Q: The target is a thiamine-binding protein domain-containing protein from Actinomycetota: MLNVEFTVEPFVEGSPGAHVTAAVAAVERCGLSVDFGPFGSSFSVTKEQLPEVIAELMRAAYGNGATYVSVDVGVA

The starting nanobody, numbered sequentially like the target, is: QLQLVESGGGLVQAGGSLRLSCTASGSTYKSGWFRQGPGKEREFVAYILWNGIHKYYADSVKGRFTISRDNAKNTLYLQMNSLKSEDTAVYYCAAESLDNILEAVWGKGTRVTVSS

Here is the predicted structure of the unmutated complex.
């Protein structure tokens, strides 16, 4: 399993805009649960599924007004 | 594990400046400042990535506040200029441990009071 954190700008803790909610929804549509933290959102995923989830996340974020996305991935 | 200690809060006149510091007990990944004003929910102020290059500010402080970090000292800074009464809050440092970015820790806060 891989741990993923993603941060989507514009960033407002506790008051997510459409770009954030769309990115989270995209991850959830891939069958994954999203956790929230002070610097963004996180989920766990397999190596096999990771590329698809990242593609959907990026399409959703930038399709809905994101100006910057960072993604950090590490082994759990 | 990771511990954060804020300093530099105090009483300052409107239009004045303060510099906040947050010293970490170890290396950090993402780090930033949040604040909670009287009777308000905590709000984001700014964050900075580990390399010190990408920074992001809340609209309410953009142009007045500058976030920076000194990785050799494990210290995060917030330079606050042109302070307004609306900036009155407890300021909290938050940071991710470099060893586990999913575990963020918070400092206990430093109070900033801006008087007119």
């Amino acid at each position: 399993m891989l741990n993923v954190e993603f941060t989507v700008e514009p960033f407002v803790e506790g008051s997510p805009g459409a770009h954030v909610t769309a990115a989270v929804a995209a991850v959830e549509r891939c069958g994954l649960s999203v956790d929230f933290g002070p610097f963004g959102s996180s989920f766990s995923v397999t190596k096999e599924q990771l590329p698809e989830v990242i593609a959907e996340l990026m399409r959703a974020a930038y399709g809905n007004g994101a100006t910057y996305v960072s993604v950090d991935v590490g082994v759990a | 594990q990771l511990q954060l200690v804020e300093s530099g809060g105090g009483l300052v006149q409107a239009g004045g400046s303060l510099r906040l510091s947050c010293t970490a007990s170890g290396s950090t990944y993402k780090s930033g400042w949040f604040r909670q004003g009287p009777g308000k929910e905590r709000e984001f102020v700014a964050y900075i990535l580990w390399n010190g290059i990408h920074k992001y500010y809340a609209d309410s402080v953009k142009g007045r506040f500058t976030i920076s970090r000194d990785n050799a000292k494990n210290t995060l800074y917030l330079q606050m200029n042109s302070l307004k009464s609306e900036d009155t809050a407890v300021y909290y440092c938050a940071a991710e441990s470099l060893d586990n970015i999913l575990e963020a820790v918070w400092g206990k806060g430093t109070r900033v009071t801006v008087s007119s």

A: All structures and binding changes here are computed predictions, not measurements.

Q: In the first trial, would Tyr29His in the binder help or hurt the interaction?

A: Help, by prediction, so it becomes the parent, the design that the next replacement builds on. Both rings hydrogen-bond to target Asp72 and rest against it, so the contacts don't explain the gain.

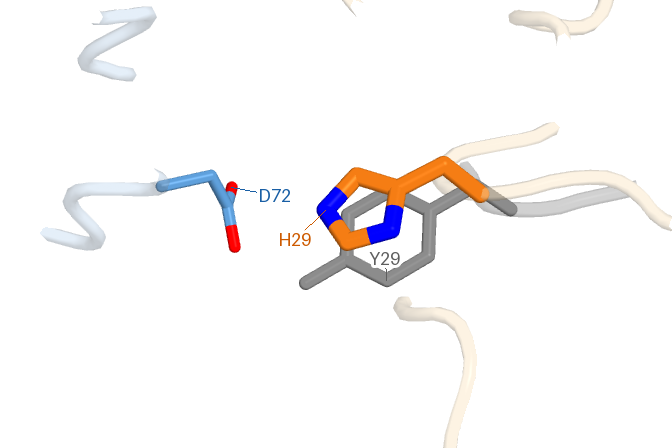
Tyr29His beside target Asp72, with the old side chain gray, the new one orange and target residues blue. These views use one predicted model apiece and draw its polar contacts as dashes; some don't hold up in repeat predictions, and the text doesn't count them.

Q: Does Tyr56Phe make the binder bind better?

A: No, predicted binding stays about the same, and the parent keeps Tyr56. Removing the hydroxyl costs a hydrogen bond to the backbone of target Phe11, but the ring still lies against Glu9, Pro10 and Phe11. That bond appears dispensable.

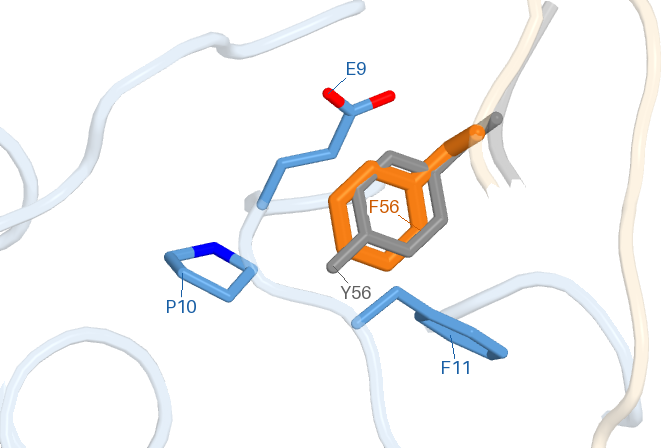
Tyr56Phe with target Glu9, Pro10 and Phe11.

Q: True or false: relative to the parent, Tyr56Val would favor binding.

A: False; it is predicted to disfavor binding. Valine reaches target Glu9 but loses Pro10 and Phe11, and binder Tyr47 also stops packing against Glu9. A short, branched side chain seems unable to cover the surface that a ring spans.

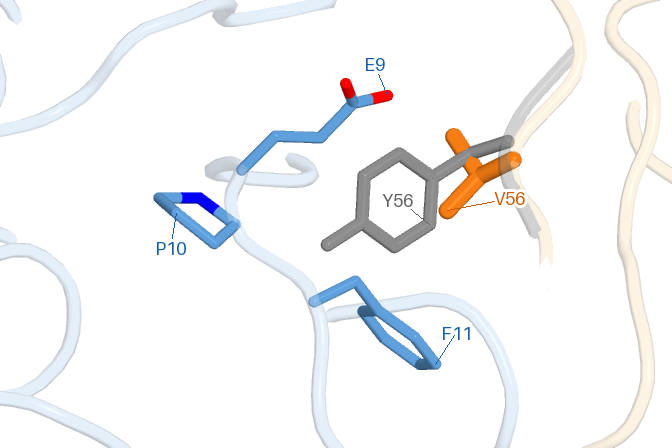
Tyr56Val with target Glu9, Pro10 and Phe11.

Q: Would Ser31Arg help or hurt?

A: Hurt, in the model. Serine and arginine both merely graze target Phe39, so the contacts give no clear cause. The added bulk or charge may be hard to accommodate.

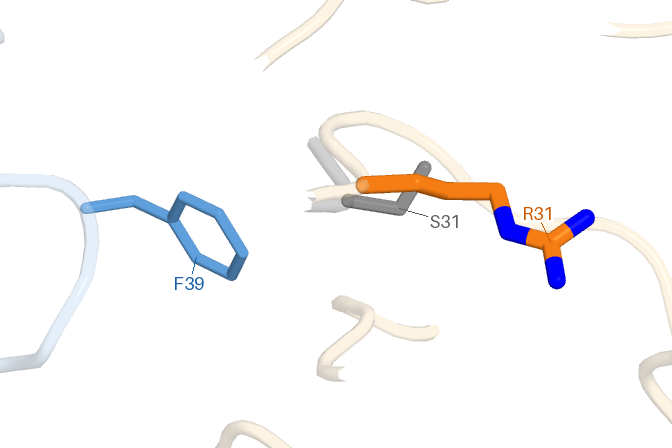
Ser31Arg near target Phe39.

Q: Does Lys30Gln improve binding?

A: No, computed binding is weaker. Lysine forms salt bridges with target Glu5 and Asp72, hydrogen-bonds to Thr7 and Ser70, and leans on Phe39. Glutamine retains only the Phe39 contact and a hydrogen bond to Asp72. A neutral amide is probably a poor substitute for a positive charge between two acids.

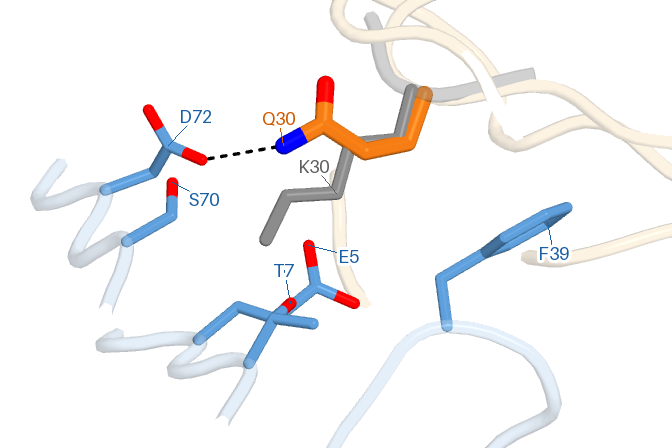
Lys30Gln with target Glu5, Thr7, Phe39, Ser70 and Asp72.

Q: True or false: Glu96Val would favor binding.

A: True, as predicted, and it joins His29 in the new parent. Glutamate touches target Phe39 but puts a negative charge near target Glu5. Valine keeps the Phe39 contact and presumably relieves the repulsion. Packing also spreads: binder Lys30 and Ile101 settle against target Glu5, and binder Ala94 against target Pro38.

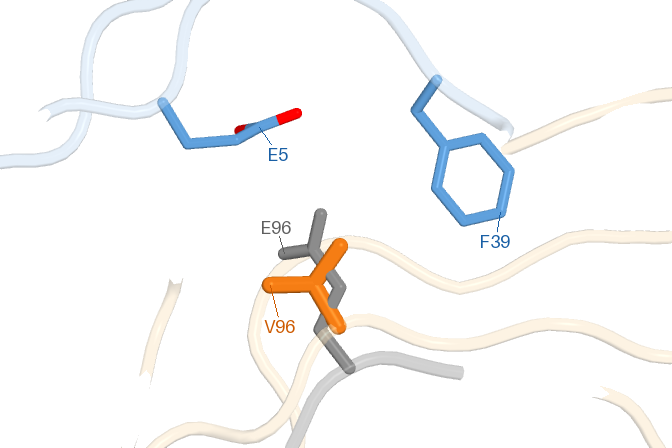
Glu96Val with target Glu5 and Phe39.

Q: Would Ser31Ala help or hurt?

A: Neither, really, according to the prediction, so Ser31 stays. Alanine brushes target Phe39 just as serine does, which suggests that the hydroxyl contributes little.

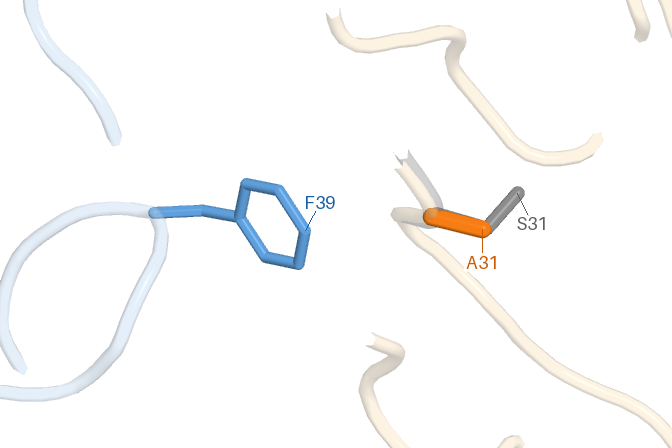
Ser31Ala near target Phe39.

Q: Does Lys30Leu make the binder hold the target better?

A: No, predicted binding is far worse. The variant cannot be placed reliably on the target, so its contacts are unknown. Leucine is hydrophobic like lysine's stem, but lacks the charged tip that engages target Glu5, Asp72, Thr7 and Ser70, which likely accounts for the drop.

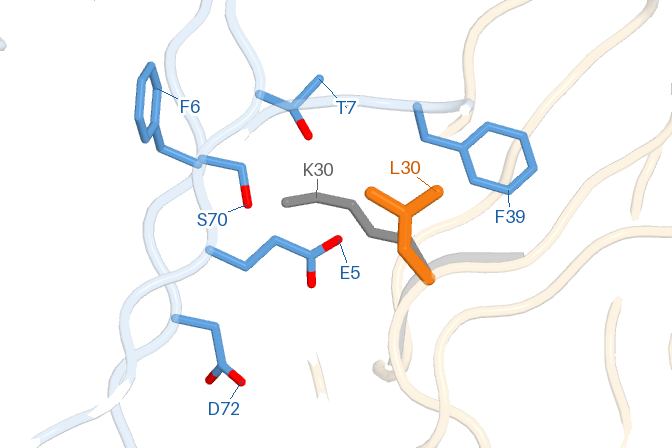
Lys30Leu with target Glu5, Thr7, Phe39, Ser70 and Asp72.

Q: True or false: Leu102Asn would improve on the parent.

A: False; modelled binding weakens. Leucine rests against target Asn3, and asparagine keeps that contact while adding a hydrogen bond. However, binder Ile101 loses its packing against target Glu5. The new bond may not repay that loss and the cost of taking an amide out of water.

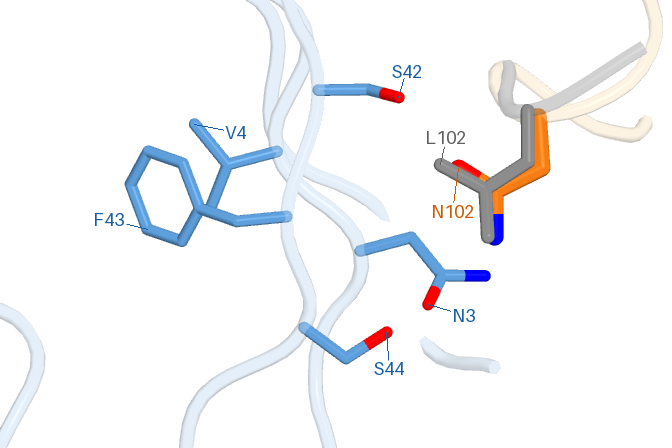
Leu102Asn with target Asn3, Val4, Ser42, Phe43 and Ser44.

Q: Would Lys30Pro help or hurt the interaction?

A: Hurt, and by a large predicted margin. No trustworthy bound arrangement emerges. Proline cannot supply lysine's salt bridges to target Glu5 and Asp72 or its hydrogen bonds, and its ring may also distort the binder's backbone.

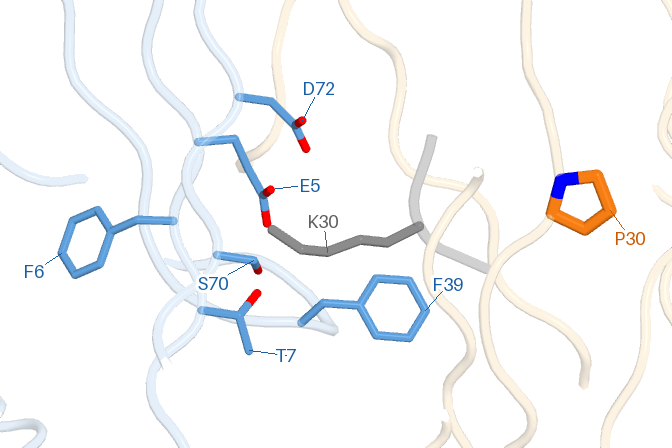
Lys30Pro laid onto the parent's pose, with target Glu5, Thr7, Phe39, Ser70 and Asp72.

Q: Does Val96Asn strengthen binding?

A: No, it is expected to bind worse. Asparagine trades valine's contact with target Phe39 for a hydrogen bond to Glu5, while binder Lys30 and Ile101 stop packing against that glutamate. Valine's advantage therefore seems to involve its nonpolar surface as well as its lack of charge.

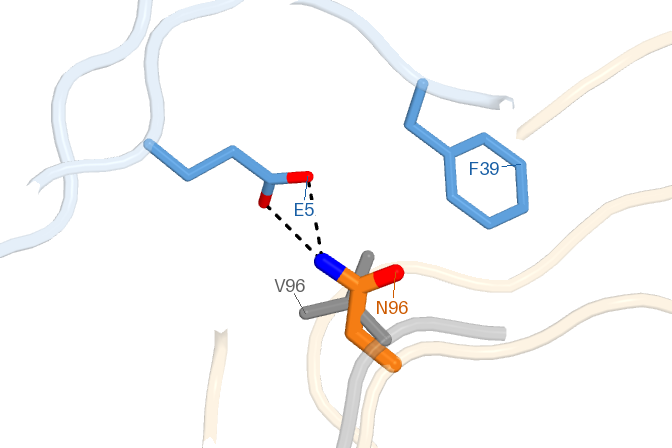
Val96Asn with target Glu5 and Phe39.

Q: True or false: Glu103Asp would favor binding.

A: False; the prediction is weaker binding. Neither residue touches the target consistently, yet packing is lost between binder Lys30 and target Glu5, and between binder Ala94 and target Pro38. The shorter side chain may act indirectly, by shifting the binder's loop.

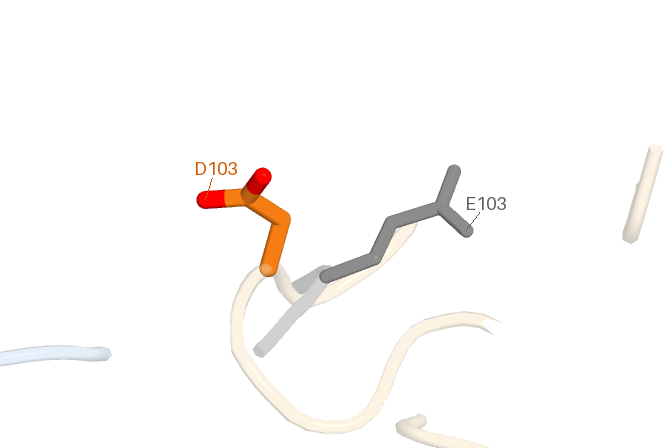
Glu103Asp, with no target residue close enough to be drawn.

Q: Would Tyr47Asn help or hurt?

A: Hurt badly, the model predicts. Tyrosine lies across target Thr7, Glu9, Phe11 and Phe39 and hydrogen-bonds to Glu9. With asparagine the binder's placement is too uncertain to assign contacts, but a small amide probably cannot fill the ring's space.

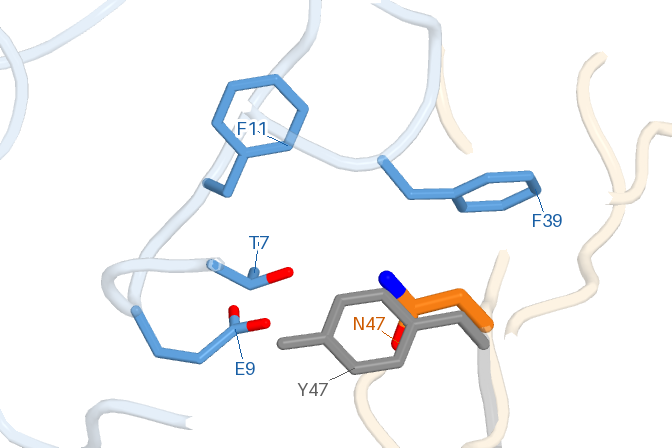
Tyr47Asn with target Thr7, Glu9, Phe11 and Phe39.

Q: Does His29Asn make the binder bind better?

A: Yes, predicted binding goes up, and the parent now carries Asn29 with Val96. In the outgoing parent, histidine touches target Asp72 but no longer hydrogen-bonds to it. Asparagine makes that bond without the packing, suggesting that a compact hydrogen-bond donor suits this spot better than a ring.

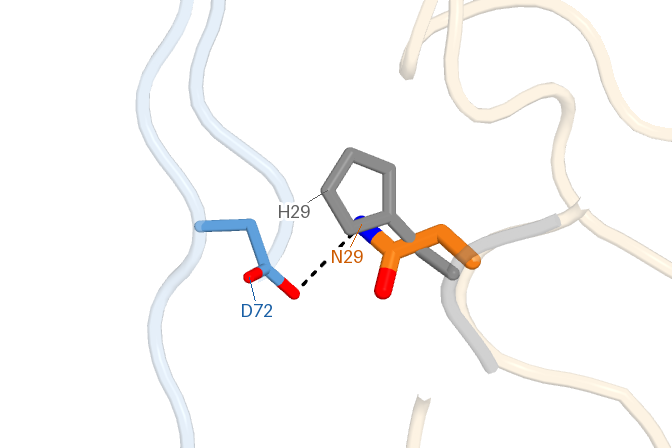
His29Asn beside target Asp72.

Q: True or false: relative to that parent, Asn29Arg would favor binding.

A: False; computed binding falls. Where asparagine has a hydrogen bond, arginine lies against target Asp72 and forms a salt bridge, but binder Lys30 loses its own bridge to Asp72. The two positive side chains plausibly compete for one acid.

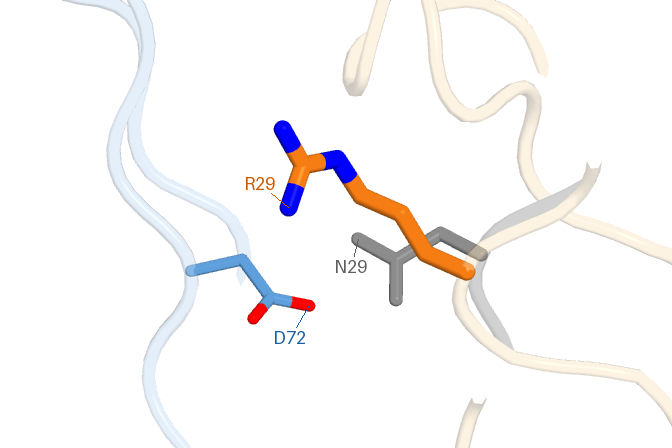
Asn29Arg beside target Asp72.

Q: Would Tyr47Thr help or hurt?

A: Hurt, with a large predicted loss. Threonine touches only target Phe39, giving up Thr7, Glu9 and Phe11 along with the Glu9 hydrogen bond. As with asparagine here, the side chain seems too small, though neither trial separates the ring's contribution from its hydroxyl's.

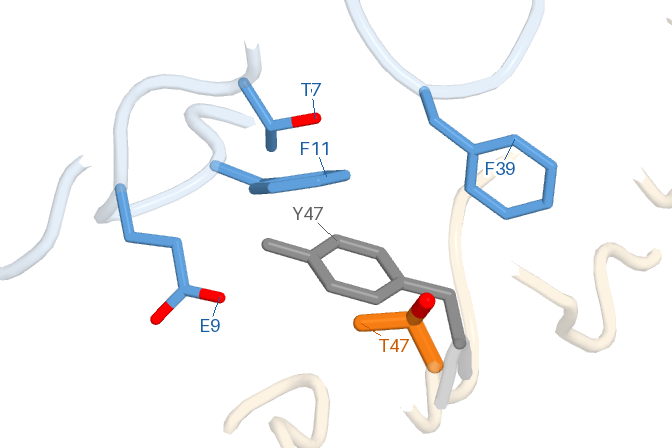
Tyr47Thr with target Thr7, Glu9, Phe11 and Phe39.

Q: Does Tyr56Trp improve binding?

A: No, modelled binding is about level, so Tyr56 remains. Like tyrosine, tryptophan covers target Glu9, Pro10 and Phe11 and hydrogen-bonds to the Phe11 backbone. Taken with phenylalanine and valine, this suggests that having an aromatic ring matters more than which one.

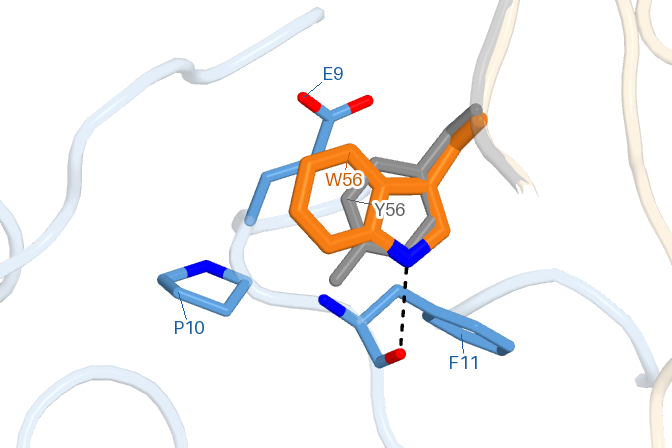
Tyr56Trp with target Glu9, Pro10 and Phe11.

Q: True or false: Gly32Gln would favor binding.

A: False; it is predicted to disfavor binding strongly. Glycine only skims target Phe39, whereas glutamine hydrogen-bonds to the backbone of target Pro38. Other contacts appear too: binder Lys30 bonds to the target's Phe39 backbone, binder Phe44 makes a backbone hydrogen bond with target Glu13, and binder Ala104 meets Phe39. But Lys30 loses its salt bridge to target Glu5 and its packing against Glu5 and Phe39. The added bulk probably displaces the lysine, at a cost that outweighs the new contacts.

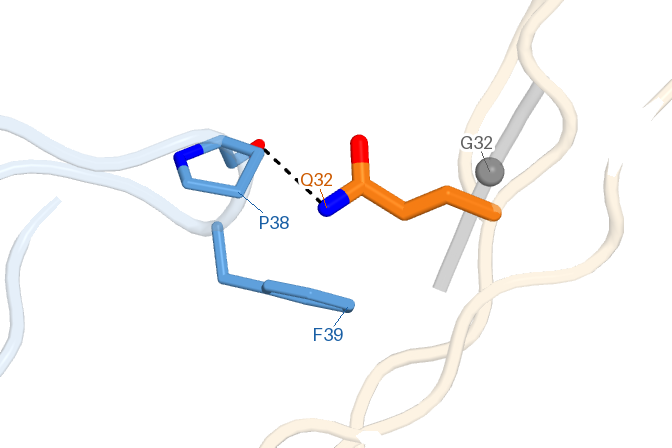
Gly32Gln with target Pro38 and Phe39.

Q: Which design comes out best overall?

A: The one carrying Tyr29Asn + Glu96Val. It is predicted to bind far better than the starting design, with moderate confidence in the modelled interface. Its sequence is: QLQLVESGGGLVQAGGSLRLSCTASGSTNKSGWFRQGPGKEREFVAYILWNGIHKYYADSVKGRFTISRDNAKNTLYLQMNSLKSEDTAVYYCAAVSLDNILEAVWGKGTRVTVSS

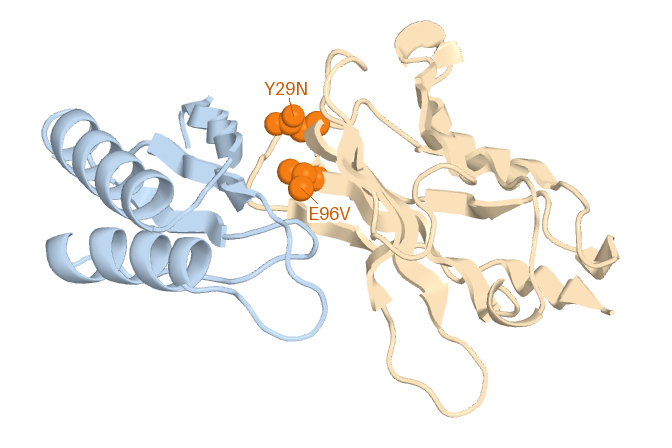
The final complex, target pale blue and binder pale orange, with the side chains from Tyr29Asn + Glu96Val as orange spheres.

Q: What does this target want from a binder?

A: The predictions favor two anchors: binder Lys30, whose charge engages Glu5 and Asp72 on the target's strands, and binder Tyr47, whose ring spans target Thr7, Glu9, Phe11 and Phe39. Around them, they favor a compact, neutral hydrogen-bond donor at binder position 29, a nonpolar residue such as valine at 96, and an aromatic ring at 56. They also prefer a small residue at 31, glycine at 32, leucine over asparagine at 102 and glutamate over aspartate at 103.

They argue against a negative charge beside target Glu5, against shrinking the binder's rings at 47 and 56, and against replacing, crowding or competing with Lys30. An added hydrogen bond or salt bridge can come with weaker predicted binding when it disturbs the contacts already in place.